The binder covers a patch of a rhodanese domain-containing protein from Candidatus Thorarchaeota, where a short helix leads into an exposed loop beside an arginine-rich stretch of strand and loop. It is a 68-residue minibinder that meets this surface mainly with its first two helices.

Target sequence: MVDGSNLAYHLAPSGIPRVRNLIVGYQSLTKAGYRVITVISAALSHNIDQPDVLQGLIDRGQVIKAESGTNDDLTIIRIAQRDNADIVSNDRFLEWRDRYPWLESRLKRYRMTPSGLILSRSLGVQQKR

Starting binder: NNNGRFRITDEELRDIRMALANIAKLPSAQRYSAAKHLFKMLFSMAEDGEISEALYRRFRRALRRILQ

Modelled complex:
Amino acid sequence: MVDGSNLAYHLAPSGIPRVRNLIVGYQSLTKAGYRVITVISAALSHNIDQPDVLQGLIDRGQVIKAESGTNDDLTIIRIAQRDNADIVSNDRFLEWRDRYPWLESRLKRYRMTPSGLILSRSLGVQQKR
Amino acid sequence: NNNGRFRITDEELRDIRMALANIAKLPSAQRYSAAKHLFKMLFSMAEDGEISEALYRRFRRALRRILQ
């Protein structure tokens, strides 16, 4: 499961979140053999650079929009818990670690590279540059 | 990336500097959300040793100025 708002904002030079990051992330993770569900905040729909493209991803079931007025972090955590899924995000979720200790083992960090999204591993597994 | 740590590239550093400049130009409603997400990313990079503590504090100070 992808934290879509975190991914869309990742290193966006304009400060405006990018739908391209969601597309690249989905393609990269699917190619790596994952079943991919991307969750976004309701607010992201209003802030994203290409709202029509985002709506297309929602219509195709690649992206799930969280309910308006819900806590985004909690929604992500609850869906991941329900589905027994890993969370792809560069957010550490520190305020939730005591309540949801399983986050430590299921949180997967990522990097965006010219060739796509790659998952970061622990210090015991080096990444290529 | 010595000691198993990964450092940011020059391109990533440029993207952070551009984001800081451009977030300051956003309407106030969009500015807070963009600044919040950039702050979270920088915090994670600093904790993982991808950026130095000094660089993190410099970027954090710039973000605080944007929100004031």

All structures and binding effects described here are computed, not measured. Each candidate carries mutations in the binder and is compared with the template, the best design so far.

## Candidate 1

What does L26S+S44W do to the starting design? The pair is predicted to diminish binding sharply. In the template, loop residue L26 touches target I16, while S44 in helix 2 lies against target R92 and hydrogen-bonds to the backbone of N90. The candidate cannot be placed reliably. Lost hydrophobic contact or crowding by tryptophan could be responsible.

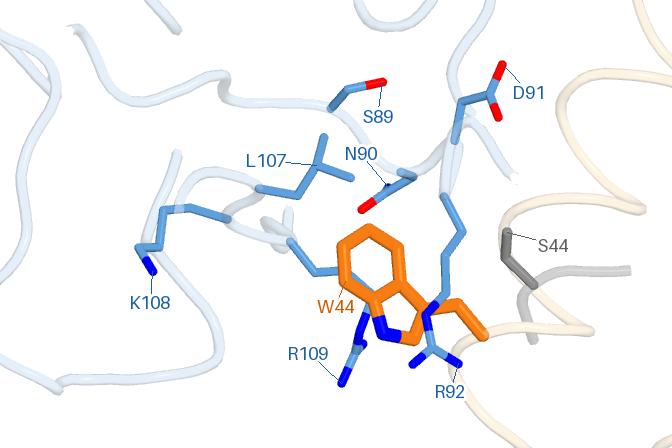
S44W near target N90, R92 and R109, with the old side chain gray, the new one orange and target residues blue. Throughout, dashed lines are the polar contacts of just the one model drawn; the description keeps to bonds found in a majority of the models.

## Candidate 2

How does helix 1 take M18Y+A19K? This candidate scores far below the template. Both original residues rest against target P13, and A19 also makes a backbone-to-backbone hydrogen bond with it. No dependable binding arrangement emerges, perhaps because such a close approach leaves little room for lysine, though tyrosine may share the blame.

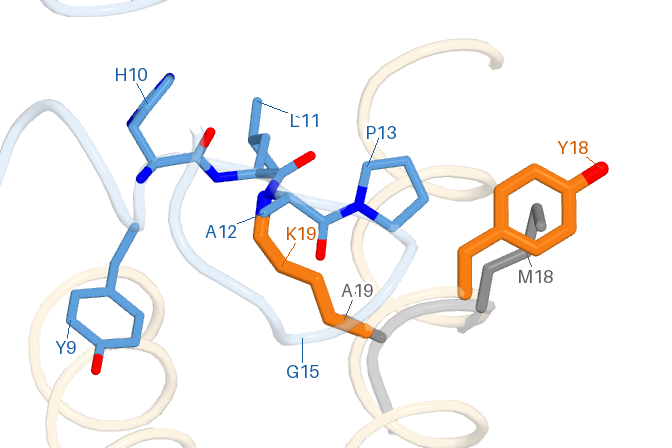
M18Y+A19K, laid onto the earlier design's pose, beside target L11, A12 and P13.

## Candidate 3

Does I8V, in the binder's opening loop, matter? Predicted binding is essentially unchanged. I8 has no consistent partner, and valine only grazes target R111. Binder R7 gains a backbone hydrogen bond to R111, without evident benefit, so the template stays.

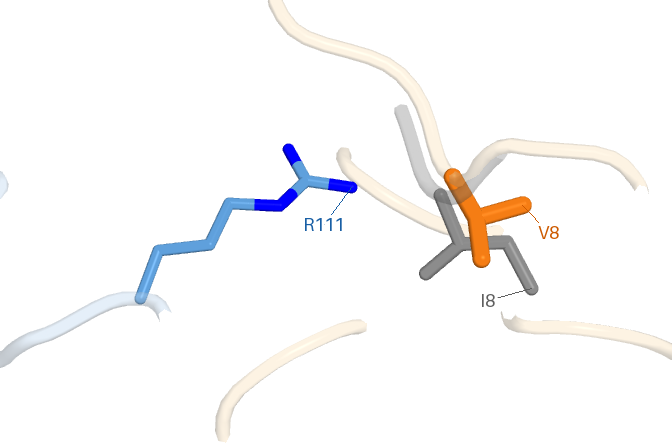
I8V with target R111.

## Candidate 4

What follows from the loop mutations R5G+E50P? They are expected to reduce affinity greatly. Binder R5 only brushes target L123, but E50 forms a salt bridge with target R111. The candidate's placement is uncertain. Losing that charge pair is a plausible cause, although glycine and proline also change which shapes a backbone can adopt.

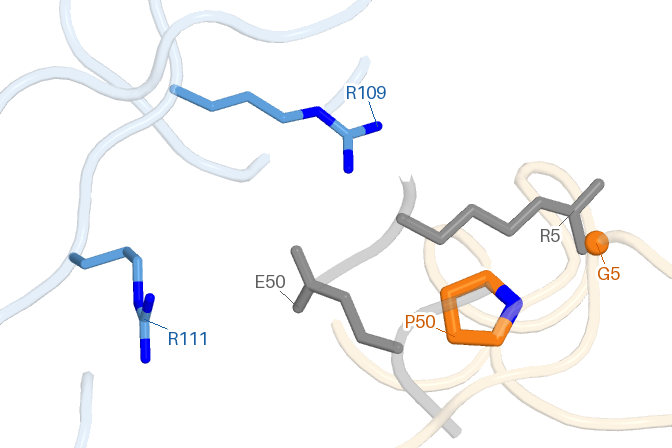
R5G+E50P with target R109 and R111.

## Candidate 5

What about M18W+H37Y, one mutation in each contacting helix? The candidate scores level with the template and is set aside. Y37 extends the histidine's contact with target Y9 to S5 and N6, but W18 hardly reaches target P13, which methionine covered. Binder L26 also loses target I16, and K40 its salt bridge to target D73. Gains and losses may cancel.

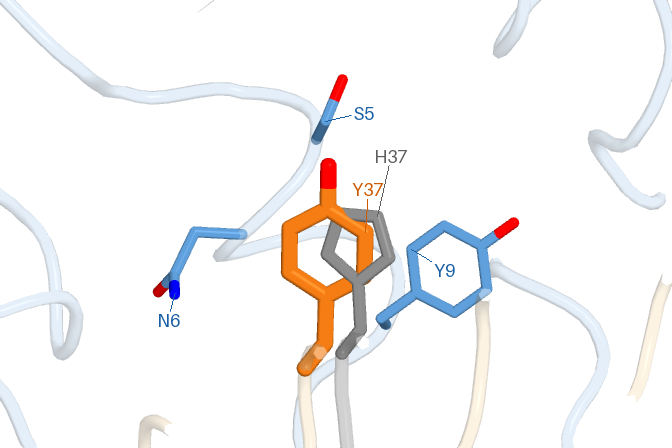
H37Y beside target S5, N6 and Y9.

## Candidate 6

How does L26F+S44A compare? It is predicted to boost binding and becomes the template. F26 keeps the contact with target I16 and adds G15. A44 gives up serine's hydrogen bond to target N90, but stays against R92 and reaches R109, including through a backbone hydrogen bond. Set beside candidate 1, this suggests a large hydrophobic residue at 26 and a small one at 44, though neither is tested alone.

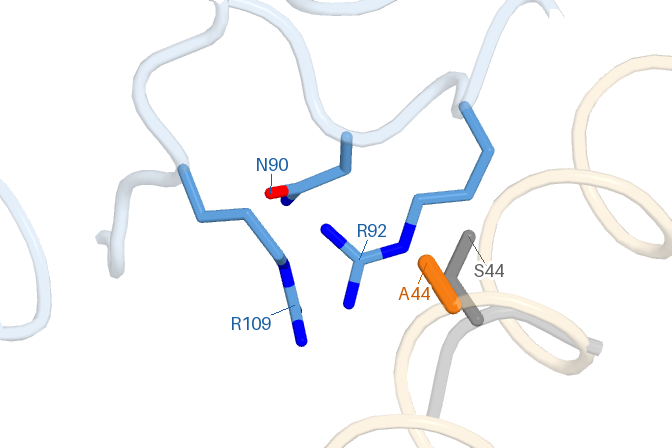
S44A among target N90, R92 and R109.

## Candidate 7

What happens with K40F, in helix 2? It is predicted to impair binding severely. Lysine forms salt bridges with target D73 and D91, whereas phenylalanine only leans on D91. Binder A44 also loses its hydrogen bond to target R109, and D48 its salt bridge to target R92. In this setting, the ring apparently cannot make up for the lost polar contacts.

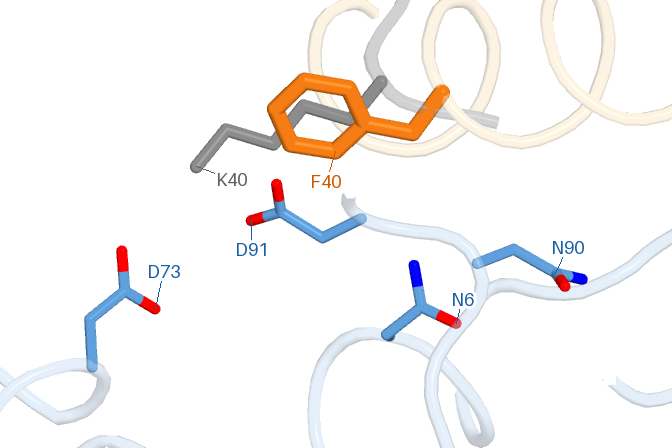
K40F near target D73, N90 and D91.

## Candidate 8

Where does R7Y+D15V land? It scores below the template. Y7 loses the arginine's faint contact with target R111, while V15 in helix 1 touches target P13 as well as L11. However, salt bridges from binder E12 to target R111 and from E50 to target R109 disappear, which may outweigh the added hydrophobic contact.

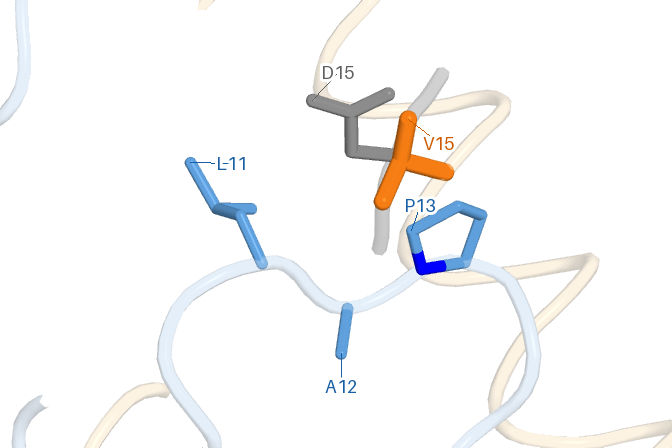
D15V beside target L11, A12 and P13.

## Candidate 9

And R7M on its own? Expected affinity hardly moves, and the template is kept. Methionine, like tyrosine before it, finds no lasting partner where arginine skimmed target R111. This side chain seems to matter little, which hints that D15V caused the previous drop.

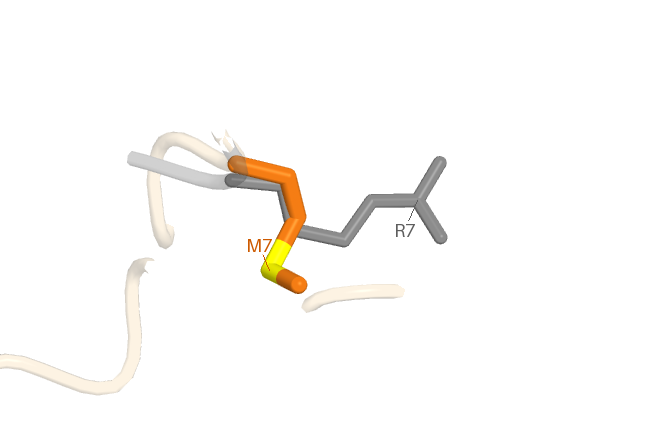
R7M, with no target residue close enough to be drawn.

## Candidate 10

What does H37Y do alone on the current template? It is expected to enhance affinity and is carried forward. As in candidate 5, tyrosine spans target S5, N6 and Y9, where histidine met only Y9, and binder F6 now contacts target R111. The larger ring, with its polar hydroxyl, probably suits this partly polar helix surface. M18W may have masked the benefit earlier, though the template also differed.

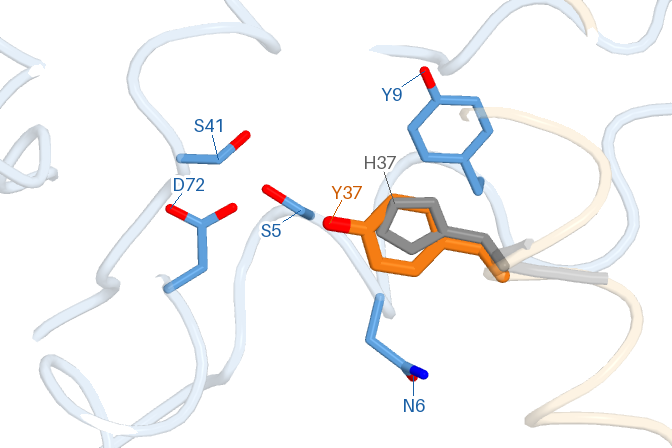
H37Y with target S5, N6, Y9, S41 and D72.

## Candidate 11

How does K40F+E47D fare? Predicted binding holds about steady, so the template remains. F40 again trades a salt bridge for simple contact with target D91. Farther along helix 2, the shorter acid at 47 switches from target R92 to salt bridges with R109 and R129. The binder shifts, bringing A44 to target N90 and M45 to target L11. Either Y37 or D47 may explain why F40 is tolerated here.

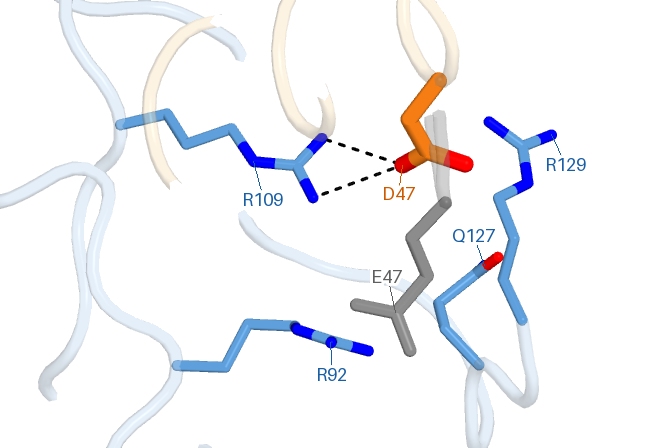
E47D among target R92, R109, Q127 and R129.

## Candidate 12

What comes of E12Y+D15Y in helix 1? A steep fall in binding is predicted. Binder E12 lies against target L11 and forms a salt bridge with R111, while D15 lightly touches L11 and P13. With tyrosines there, no trustworthy complex is obtained. Added bulk and lost negative charge are both possible causes.

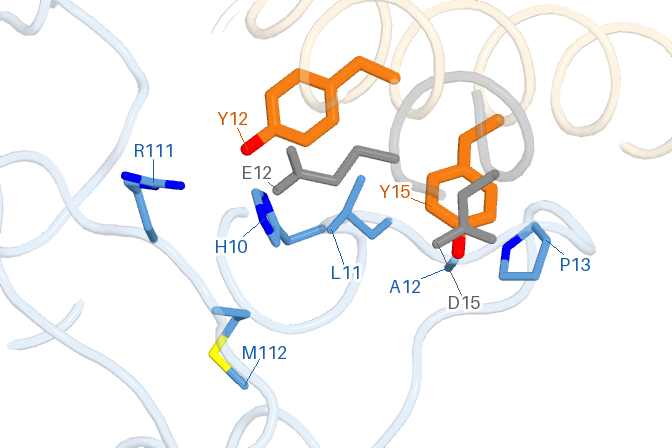
E12Y+D15Y near target L11, P13 and R111.

## Candidate 13

What is the effect of Y37L+K40M? The pair scores far below the template. It removes the ring covering target S5, N6 and Y9 along with the charge paired with target D91, and the binder's position becomes uncertain. Since candidate 11 copes without the lysine, losing the tyrosine is the likelier cause, but the mutations are not separated.

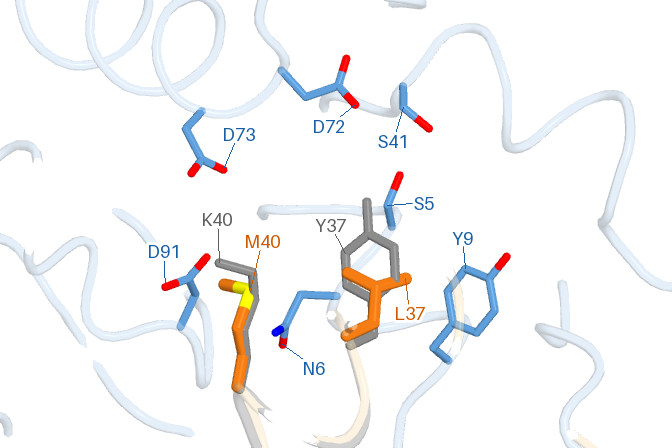
Y37L+K40M, laid onto the earlier design's pose, near target S5, N6, Y9 and D91.

## Candidate 14

What about the neighboring mutations K40F+M41A? Together they are predicted to improve binding, giving a new template. F40 touches target D91 without a salt bridge, and A41 keeps target L11 while releasing H10. The binder shifts: A44 meets target N90, M45 meets target L11, and R7 makes a backbone hydrogen bond to target R111. K40F has not helped before, so the smaller residue at 41 may let helix 2 settle more favorably.

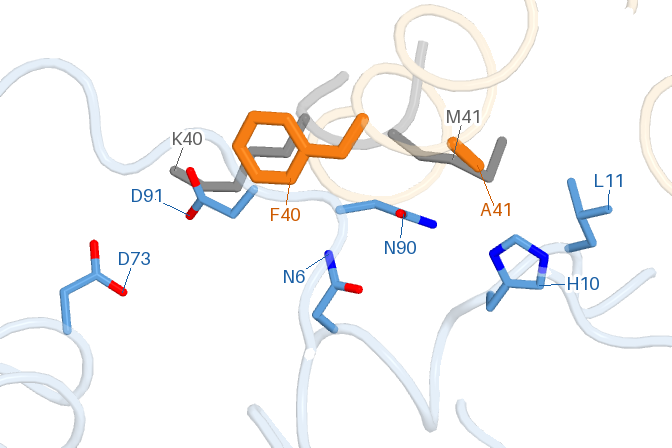
K40F+M41A with target H10, L11, N90 and D91.

## Candidate 15

How does the new template respond to A41L? The mutation is expected to reduce affinity greatly. Leucine reaches target H10 as well as L11, but the binder moves, and its E12 and I16 lose target L11 while D15 loses target P13. Branched leucine may wedge helix 1 away, where alanine fits and the more flexible methionine was accommodated.

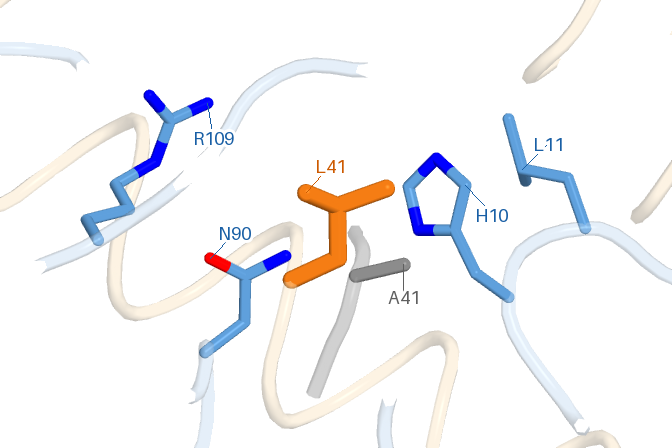
A41L beside target H10, L11, N90 and R109.

## Candidate 16

What does S33T+E47D bring to helix 2? It is predicted to boost binding, and both mutations join the template. Threonine, with its extra methyl group, rests against target Y9, which serine scarcely reached. D47 keeps the glutamate's salt bridge to target R109 and also nestles against that residue. Either closer fit could account for the gain.

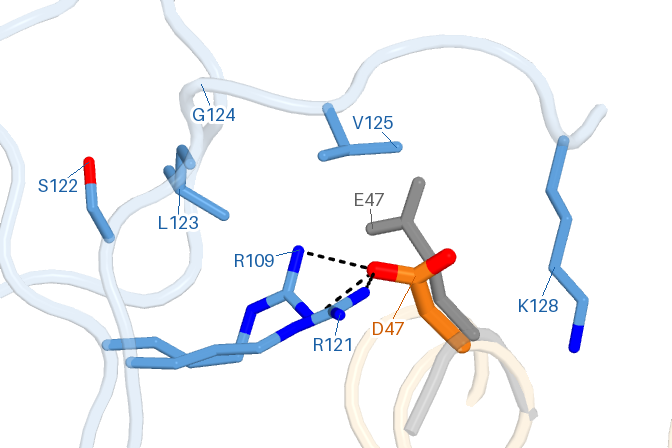
E47D near target R109, L123 and K128.

## Candidate 17

Does P27D+F43Q change the picture? It scores about even with the template and is not adopted. Loop position 27 makes no regular target contact with either residue. F43 lies against target R92 and R129, whereas glutamine keeps R92 and hydrogen-bonds to it. Binder D47 moves its salt bridge from target R109 to R92, and D48 gains a hydrogen bond to target S120, apparently an even exchange.

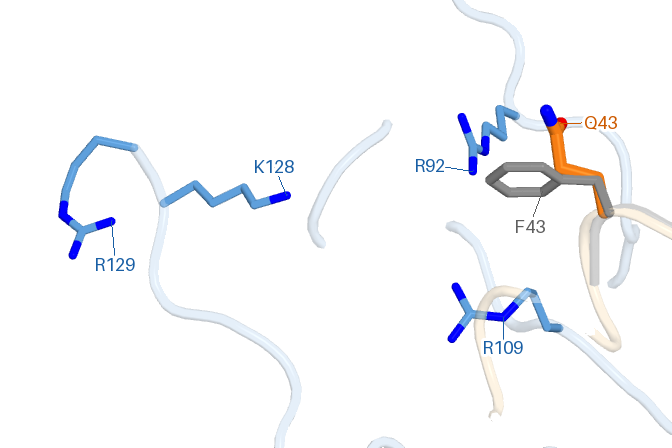
F43Q among target R92, R109, K128 and R129.

## What the target asks of a binder

The best design is candidate 16, carrying L26F+S33T+H37Y+K40F+M41A+S44A+E47D. It scores far above the start, and its interface is predicted with confidence.

Final binder: NNNGRFRITDEELRDIRMALANIAKFPSAQRYTAAKYLFFALFAMADDGEISEALYRRFRRALRRILQ

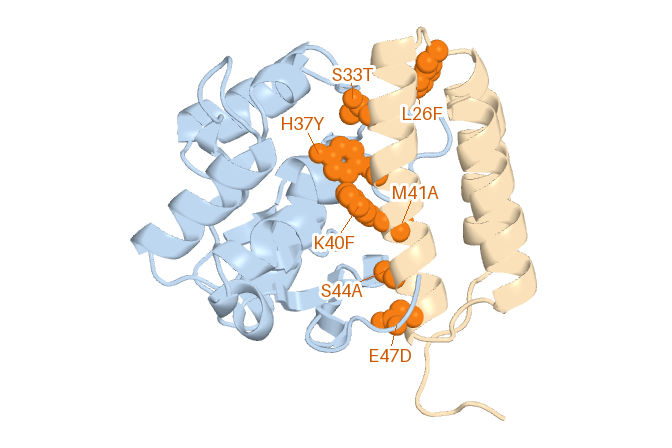
The final complex, with the target pale blue, the binder pale orange and side chains that differ from the start as orange spheres.

The predictions favor close coverage of the target loop from L11 to I16. Binder E12, I16, A41 and M45 surround L11, and A19 and N22 hydrogen-bond to the backbone of P13. A large hydrophobic residue such as F26 covers target G15 and I16. Against the target helix bearing Y9, tyrosine at binder position 37 has the clearest support, with T33 alongside.

In the middle of helix 2, the predictions favor small residues at 41 and 44. F40 over target N90 and D91 is part of a gain only alongside A41. The target's arginines appear to suit acids, with binder D47 and D48 facing R109 and E50 facing R111. Binder positions 7, 8, 27 and 43 seem tolerant of the substitutions tried.

The predictions argue against leucine at 41 and against removing K40 without supporting changes. Less certainly, since these were tested in pairs, they disfavor bulk at 19 or 44 and the loss of Y37 or of the acids at 12, 15 and 50.